# Reading an antibody interface against PatD, side chain by side chain

The target is the cyanobacterial heterocyst frequency control protein PatD: MLPKSHFPLLSDWLNLLVEFQKIFTSNSDDIDQIFSQWRKIQNYLQTEIMTFEENNIDISAFPQWQSWQRETHRYWKLINTELLFWKSSVSPSTKQKRKESVLQHLQGMIQLTIKNQ

The starting binder is an antibody Fv: VH: EVQLQESGPSLVKPSQTLSLTCSVTGDSVSSGRWSWIRKFPGNKLEYMGYISSSGFTNYHPSLKSRISITRDTSKNQYYLQLNSVTTEDTATYYCARGYGDYWGQGTSVTVSS VL: DIVLTQSPATLSVTPGDSVSLSCRASQSAKLGIHWYQQKSHESPRLLIKYADELISGIPSRFSGSGSGTDFTLSINSVETEDFGMYFCQQLFKSPFTFGGGTKLEIK

The two are predicted to dock like this:
């Protein structure tokens, strides 16, 4: 269980992820909108989540926070790679398969966030 | 000791933009999160949004299309801009550290013709 | 949105009385409730963070309790300086909503 002081941080993270899920599951081929939202997620991860322990001494004593940071970053890296494969896919069946993989791992990252609220 | 002070106009006409400044002493706006909160007539409080140390902003969904929170770290100030105001935006506006750890004294804003 | 309902709207007491102020959430806010005091012509002051953590410098007659959907601010032996408005705020789920307030007034 993560510290109470992280409730607002996790709430904003979850909202970013759910908004990306909504955008990506639409039938829109708006690549710019999809990657614009993904870049917001990347920026939040790097500037708000991964640097949190440097900006808040209270969390340096909580191995659970560090474990969650590492696992969340691992999910992000996996999804980022899969999203690029999806973007570059030409075959409709391969592109759909890549989309399903992104959504599956995204749901995993969303549940990881909810579980630790 | 952290102190926050709001400044800006006390009267704004409908359809105009409300612009407020929060001046901060005793802490740096480049560190932590910095909020705007307003209190309507009748003692109803509304959390409007924040700007973070990295410049990330989060806004109340009902204000998302009209609100902007920005900062100037060299002046140790952050700002509220609320576009297209109506009389329903009449309120006392507070700046606050974090989500309400410390509050400014508040500035009364009336939106009227 | 998590709606916070504070009750009673007004509480009239004599100095020396002990009182409890209620804040109820429309869905679980876990421990993510802050309590504020606002006296006439003053800005809000944070009293309690995260349901039960007393802020440094706040008198020990103030305490908070509760979790999930039901939260209480307690004042043991109200002093004349305690009269004013009290607000709860939830910080569990954005937007970070406030309750409507309870006015604590002299009887």
């Amino acid at each position: 269980m993560l510290p109470k002081s992280h409730f607002p941080l996790l709430s904003d993270w979850l909202n970013l992820l759910v908004e990306f899920q909504k955008i990506f599951t639409s039938n829109s081929d708006d690549i710019d909108q999809i990657f614009s939202q993904w870049r917001k997620i990347q920026n939040y991860l790097q500037t708000e989540i991964m640097t949190f322990e440097e900006n808040n001494i209270d969390i340096s004593a909580f191995p659970q926070w560090q474990s969650w940071q590492r696992e969340t970053h691992r999910y992000w890296k996996l999804i980022n790679t899969e999203l690029l494969f999806w973007k570059s896919s030409v075959s409709p069946s391969t592109k759909q398969k890549r989309k399903e993989s992104v959504l599956q791992h995204l749901q995993g990252m969303i549940q990881l966030t909810i579980k630790n609220q | 000791e952290v102190q926050l002070q709001e400044s800006g106009p006390s009267l704004v006409k409908p359809s105009q933009t409300l612009s407020l400044t929060c001046s901060v002493t005793g802490d740096s706006v480049s560190s932590g999160r910095w909020s705007w909160i307003r209190k309507f007539p009748g003692n109803k409080l509304e959390y409007m949004g924040y700007i973070s140390s990295s410049g990330f902003t989060n806004y109340h969904p009902s204000l998302k299309s009209r609100i902007s929170i920005t900062r100037d770290t060299s002046k140790n100030q952050y700002y509220l801009q609320l576009n297209s105001v109506t009389t329903e935006d009449t309120a006392t506006y507070y700046c606050a550290r974090g989500y309400g750890d410390y509050w400014g004294q508040g500035t009364s804003v009336t939106v009227s013709s | 949105d998590i709606v916070l309902t504070q009750s009673p709207a007004t509480l009239s007491v004599t100095p020396g009385d002990s009182v409890s102020l209620s804040c109820r959430a429309s869905q679980s806010a876990k421990l993510g409730i802050h309590w504020y005091q606002q006296k006439s012509h003053e800005s809000p002051r944070l009293l309690i963070k995260y349901a039960d953590e007393l802020i440094s410098g706040i008198p020990s007659r103030f305490s908070g309790s509760g979790s999930g959907t039901d939260f209480t601010l307690s004042i043991n032996s109200v002093e004349t300086e305690d009269f004013g408005m009290y607000f709860c705020q939830q910080l569990f789920k954005s937007p970070f909503t406030f309750g409507g307030g309870t006015k604590l007034e002299i009887k």

The site is mostly helical. PatD's K4, S5, F7 and P8, together with Q117, face mainly the light chain. Its acidic D12 and E48, along with L16, Y44 and T47, face the heavy chain. Residues are numbered sequentially along each chain, not by an antibody scheme.

All structures and binding outcomes here are computed predictions, and none comes from an experiment. Each candidate is built on the best design so far and compared with it.

## 1. What does light-chain L31->Q + light-chain Y50->Q do?

Predicted binding is essentially unchanged, so the starting design stays. Light-chain Q31 rests against PatD's K4, as the leucine does. Light-chain Q50 adds hydrogen bonding with K4 but gives up the tyrosine's packing on target S5. The polar gain and the packing loss may roughly cancel.

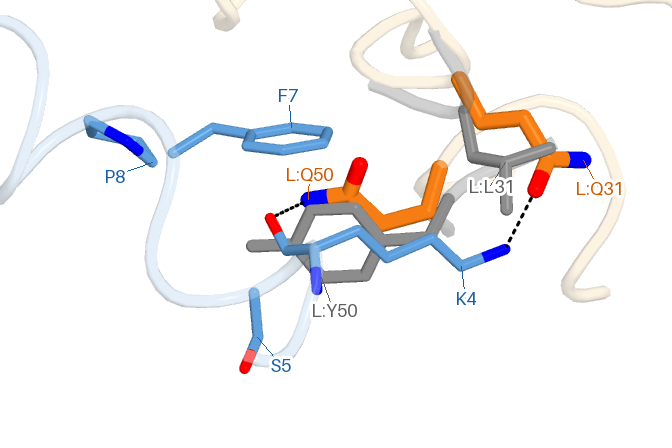
Light-chain L31->Q + Y50->Q beside target K4, S5, F7 and P8, with old side chains in gray, new ones in orange and target residues in blue. The close-ups each come from a single predicted structure, whose polar contacts are dashed; the text counts only contacts that most of the models share.

## 2. How does heavy-chain S54->G + light-chain Y50->W fare?

This candidate is predicted to strengthen binding, and both replacements carry forward. Light-chain W50 keeps the tyrosine's contacts with target K4 and S5 and extends to F7. Heavy-chain G54 loses the serine's hydrogen bonds to target T47 and E48 and only grazes them. The broader ring is a plausible source of the gain, though glycine could also let its loop settle differently.

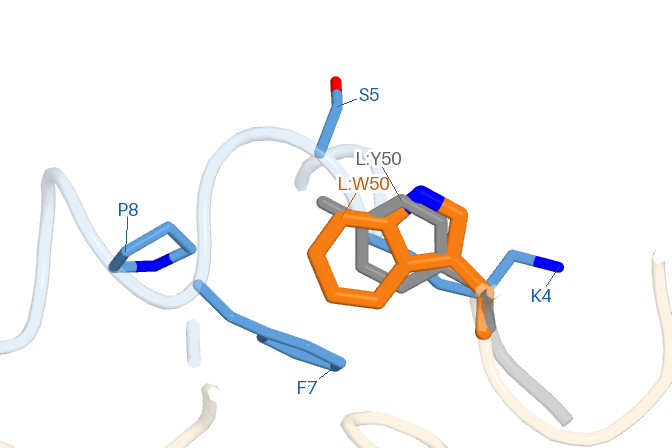
Light-chain Y50->W with target K4, S5, F7 and P8.

## 3. What comes of heavy-chain R33->I + light-chain D52->M?

The pair is computed to be unfavorable and is dropped. Heavy-chain R33 forms salt bridges with target D12 and E48, whereas isoleucine holds no lasting contact. Light-chain D52 only brushes target K4, and methionine has no steady partner. Removing a positive charge from between acidic residues is the likelier cost.

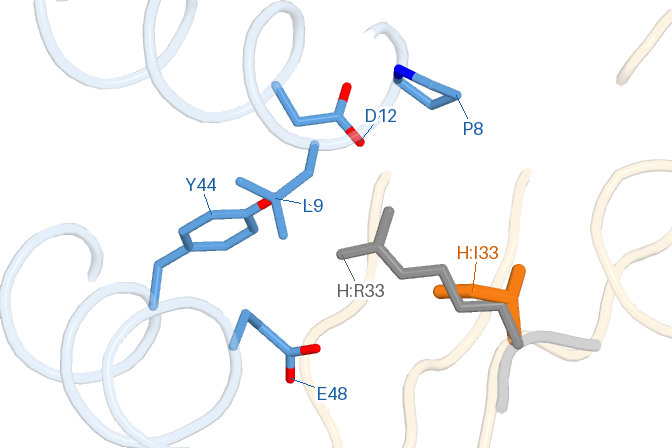
Heavy-chain R33->I among target P8, L9, D12, Y44 and E48.

## 4. What about light-chain G32->R + light-chain F92->W?

Predicted binding weakens sharply, and neither replacement is kept. Beforehand, light-chain G32 lies at the edge of target F7, while light-chain F92 packs against F7 and Q117. The candidate cannot be placed reliably on PatD, so its contacts are unknown. Enlarging both residues beside F7 may crowd that spot.

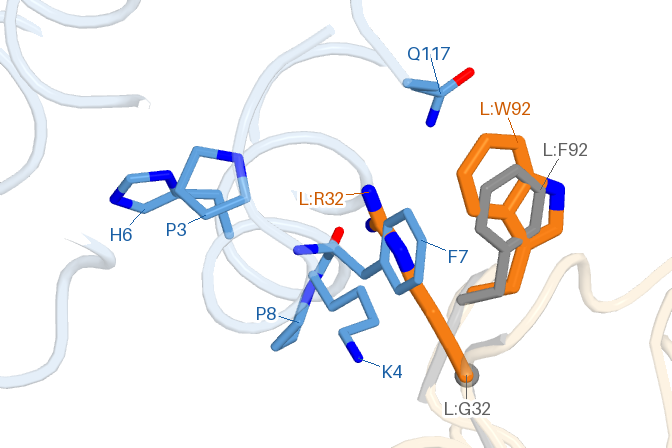
Light-chain G32->R + F92->W, laid onto the earlier design's pose, near target K4, F7, P8 and Q117.

## 5. Where does heavy-chain F56->M + heavy-chain N58->D lead?

It is predicted to weaken binding, so the best design so far stands. Heavy-chain F56 lies against target L16, Y44 and E48. Methionine keeps Y44 and reaches N43 but leaves the others. Heavy-chain D58 turns a hydrogen bond with target D12 into a close meeting of negative charges. Either change could hurt, and new packing of light-chain F96 on target S11 does not make up the difference.

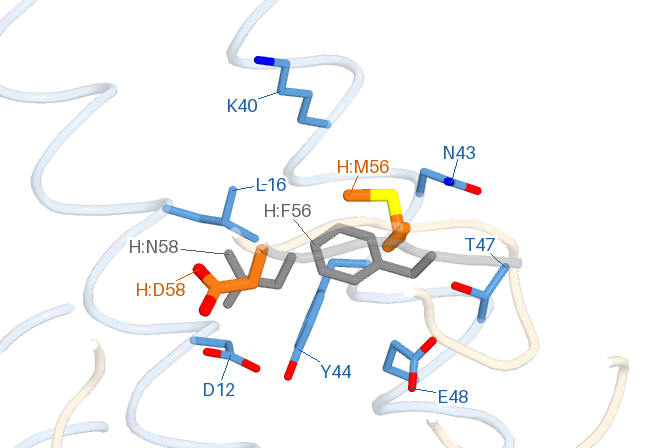
Heavy-chain F56->M + N58->D with target D12, L16, N43, Y44 and E48.

## 6. What happens with heavy-chain F56->W + light-chain G32->S?

The computed effect is unfavorable, and the candidate is set aside. Heavy-chain W56 keeps the phenylalanine's partners and adds target N43, while light-chain S32 skims target F7 as glycine does. Elsewhere, heavy-chain N58 loses its hydrogen bond to target D12, light-chain S94 gains one, and the light-chain F92 backbone bonds to target S11. These shifts do not clearly explain the result.

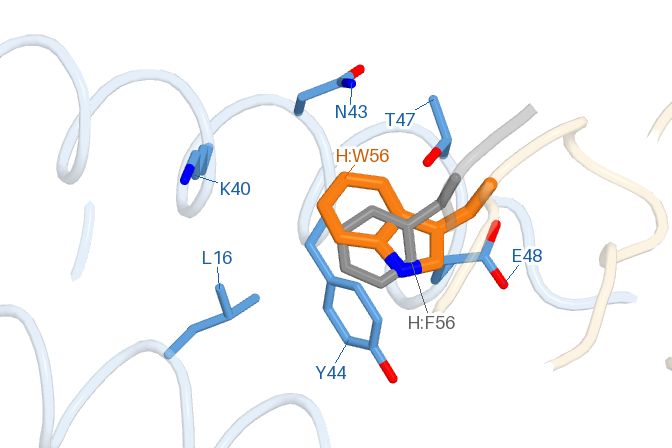
Heavy-chain F56->W beside target L16, N43, Y44 and E48.

## 7. What is the effect of heavy-chain S53->R + light-chain S94->D?

Binding is predicted to strengthen, making this the best design so far. Heavy-chain S53 has no steady partner, but arginine reaches the backbone of target T47 and E48 and also hydrogen bonds to T51. Its long, donor-rich side chain suits the carbonyl oxygens near a helix end.

Light-chain D94 retains the backbone hydrogen bond to target S11 and packs against D12, despite their like charges. Arginine looks the more natural source of the gain, but the two are not tested separately.

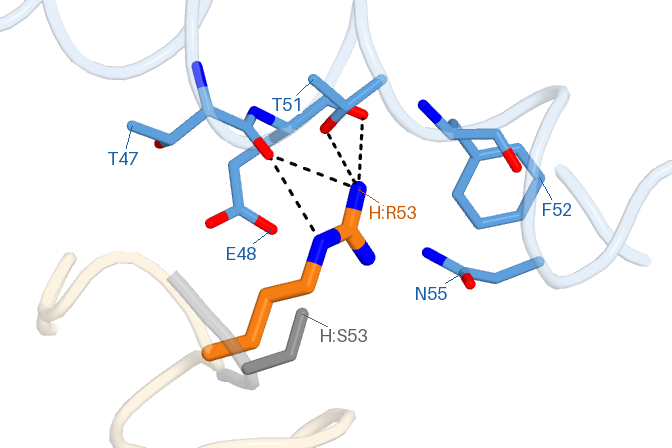
Heavy-chain S53->R with target T47, E48, T51 and F52.

## 8. How does heavy-chain F56->Y + light-chain E53->Y compare?

This pair is computed to be strongly unfavorable and goes no further. Light-chain E53 forms a salt bridge with target K4, which the neutral tyrosine replaces with no stable contact. Heavy-chain Y56 keeps target L16 and Y44 and adds D12, while heavy-chain Y50 stops packing on D12. The lost charge pair is a likely cost, and the added hydroxyl may also disturb the arrangement around D12.

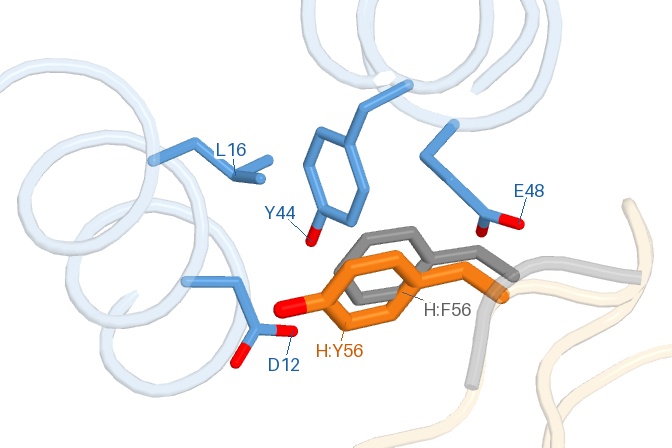
Heavy-chain F56->Y with target D12, L16, Y44 and E48.

## 9. What does heavy-chain R53->S + light-chain W50->Y change?

It is predicted to weaken binding greatly, so arginine and tryptophan stay. Heavy-chain S53 gives up the hydrogen bonds to target T47, E48 and T51. Light-chain Y50 still covers target K4, S5 and F7 but misses P8, which tryptophan reaches in the best design so far. Light-chain D52 gains a salt bridge with K4, evidently too little to compensate. At least one of the larger side chains appears to matter.

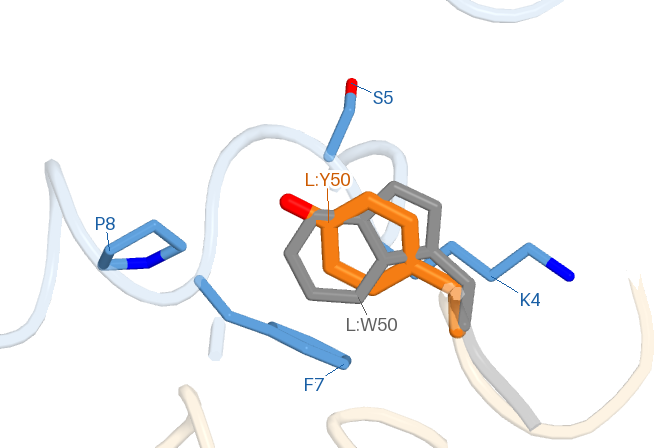
Light-chain W50->Y against target K4, S5, F7 and P8.

## 10. And heavy-chain R53->T + light-chain L91->V?

The result is computed to be highly unfavorable, and both are discarded. No trustworthy binding pose emerges, so the new contacts cannot be read. Threonine is probably too short to reproduce the hydrogen bonds of heavy-chain R53 to target T47, E48 and T51. Light-chain L91 only grazes target F7 and P8, though it might support neighboring loops.

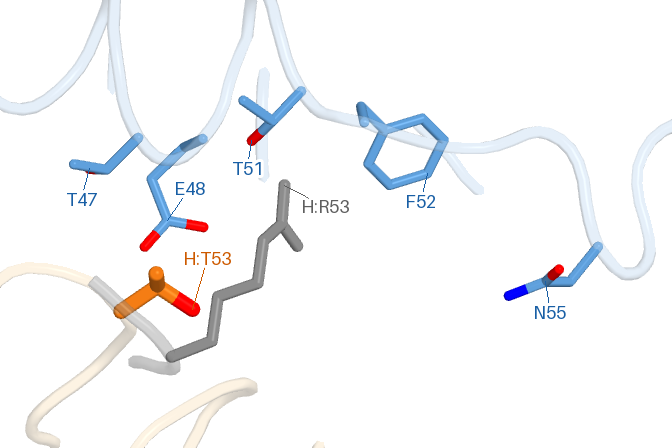
Heavy-chain R53->T near target T47, E48, T51 and F52.

## 11. What follows from light-chain K30->N + light-chain F92->S?

A large weakening of binding is predicted, leaving the best design so far in place. Light-chain K30 and F92 both pack against target F7 and Q117, and the lysine hydrogen bonds to the Q117 backbone. Asparagine keeps only F7, while serine hardly meets F7 or S11.

Heavy-chain R53 gains a bond to the target T51 backbone, and light-chain D52 pairs with target K4. Losing Q117 and some of the cover over F7 apparently outweighs both.

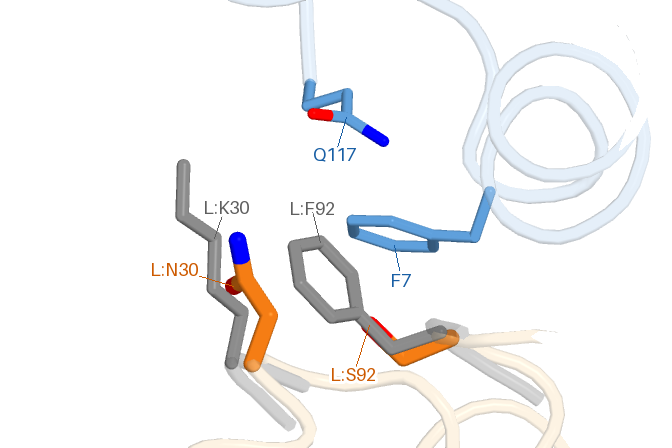
Light-chain K30->N + F92->S beside target F7 and Q117.

## 12. How does light-chain A29->L + light-chain D94->L turn out?

This candidate is computed to be very unfavorable and is not retained. Light-chain L94 preserves the backbone hydrogen bond to target S11 and the packing on D12, while removing the like-charge pairing. Light-chain position 29 has no steady target contact either way. The contacts do not explain the loss, though leucine at 29 might distort the loop carrying light-chain K30.

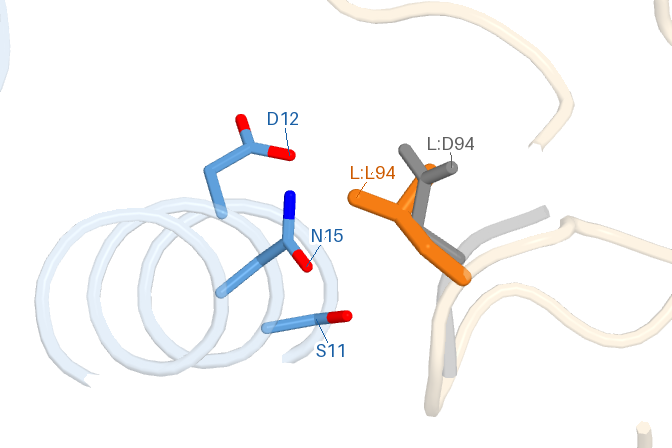
Light-chain D94->L with target S11, D12 and N15.

## 13. What does heavy-chain F56->W + light-chain D94->R bring?

Binding is predicted to weaken substantially, and the pair is dropped. Light-chain R94 keeps the backbone bond to target S11, adds packing there, and turns the like-charge pairing with D12 into a salt bridge. Heavy-chain W56 adds target K40 and E48 to L16 and Y44. These richer contacts do not account for the outcome. The tryptophan also appears in unfavorable candidate 6, which makes it a suspect without clearing the arginine.

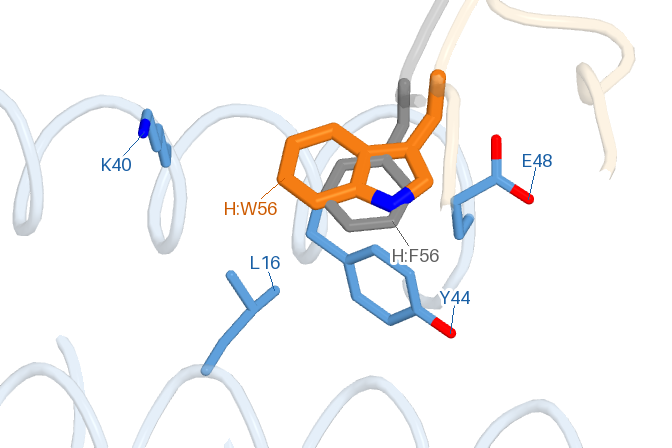
Heavy-chain F56->W with target L16, K40, Y44 and E48.

## 14. What about heavy-chain R53->S + heavy-chain F56->I?

The combination is computed to be markedly unfavorable, so neither replacement carries forward. Heavy-chain S53 again only brushes target T47 and E48, without arginine's hydrogen bonds. Heavy-chain I56 keeps target Y44 but trades L16 for N43, as methionine does. A flat ring may span L16 and Y44 better than these aliphatic side chains.

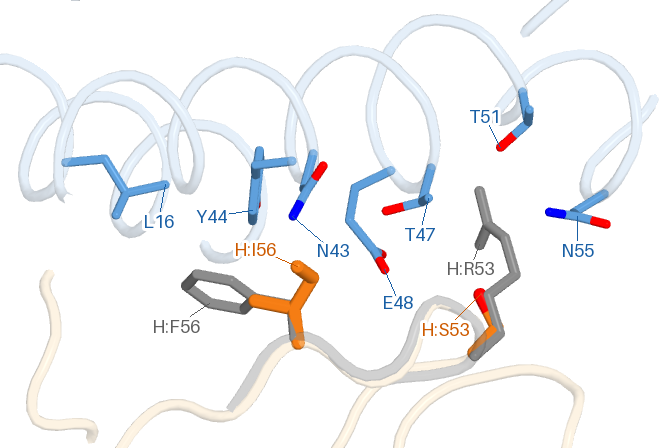
Heavy-chain R53->S + F56->I with target L16, N43, Y44, T47, E48 and T51.

## 15. How does heavy-chain N58->T + light-chain D52->N fare?

The pair is predicted to strengthen binding, and both replacements are kept. By this point heavy-chain N58 only grazes target D12, and threonine does the same. Light-chain position 52 has no steady contact before or after. Elsewhere, heavy-chain F56 gains packing on D12, while heavy-chain R33 loses its salt bridge to it. The contacts offer no clear reason for the gain.

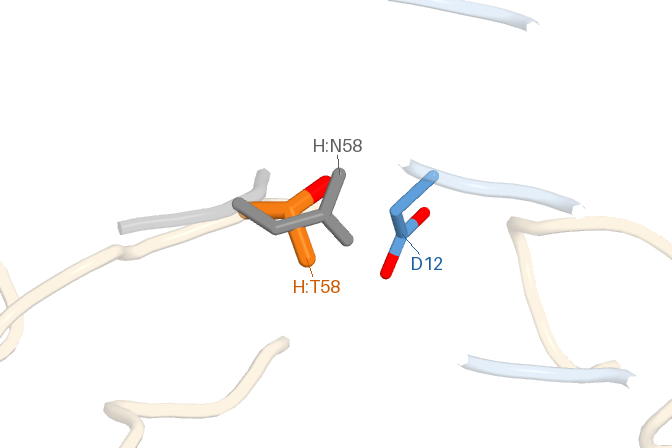
Heavy-chain N58->T beside target D12.

## What does PatD want from a binder?

The best design overall comes from candidate 15: VH: EVQLQESGPSLVKPSQTLSLTCSVTGDSVSSGRWSWIRKFPGNKLEYMGYISRGGFTTYHPSLKSRISITRDTSKNQYYLQLNSVTTEDTATYYCARGYGDYWGQGTSVTVSS VL: DIVLTQSPATLSVTPGDSVSLSCRASQSAKLGIHWYQQKSHESPRLLIKWANELISGIPSRFSGSGSGTDFTLSINSVETEDFGMYFCQQLFKDPFTFGGGTKLEIK

It carries heavy-chain S53->R + S54->G + N58->T and light-chain Y50->W + D52->N + S94->D. It is predicted to bind far more strongly than the start, with a confidently modelled interface.

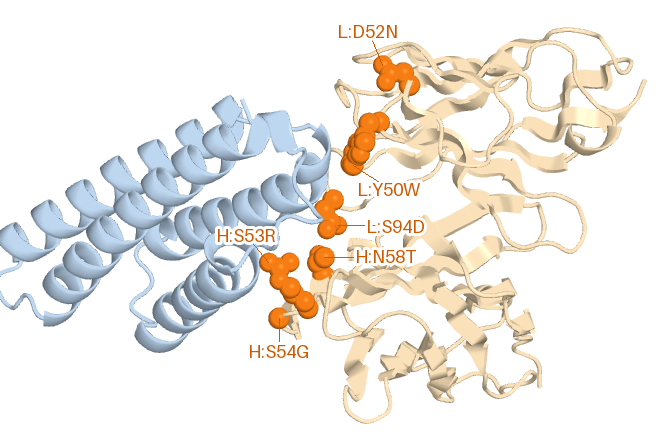
The final complex, with PatD in pale blue, the binder in pale orange and side chains that differ from the start as orange spheres.

Because replacements come in pairs, preferences at individual positions are inferences. Around PatD's acidic patch, the predictions favor positive charge and hydrogen bond donors. Heavy-chain R33 pairs with target E48, and heavy-chain R53 reaches the backbone of T47 and E48. Heavy-chain S52 and the G54 backbone also bond to E48, while heavy-chain Y50 bonds to D12. Over target L16 and Y44, phenylalanine is favored at heavy-chain 56: every candidate with methionine, isoleucine, tyrosine or tryptophan there fares worse.

On the light chain, the predictions favor broad aromatic cover, with W50 across target K4, S5, F7 and P8, and F92 against F7 and Q117. Light-chain F96 and heavy-chain Y99 add packing on P8. The long light-chain K30 reaches target Q117, and the acidic light-chain E53 complements K4. Light-chain D94 bonds to target S11 through its backbone and is tolerated beside D12.

The predictions argue against shortening either heavy-chain arginine, removing the charge opposite target K4, and shrinking or enlarging both side chains of a pair around target F7. They also caution against judging by contacts alone, since a new salt bridge or a larger ring can accompany weaker predicted binding.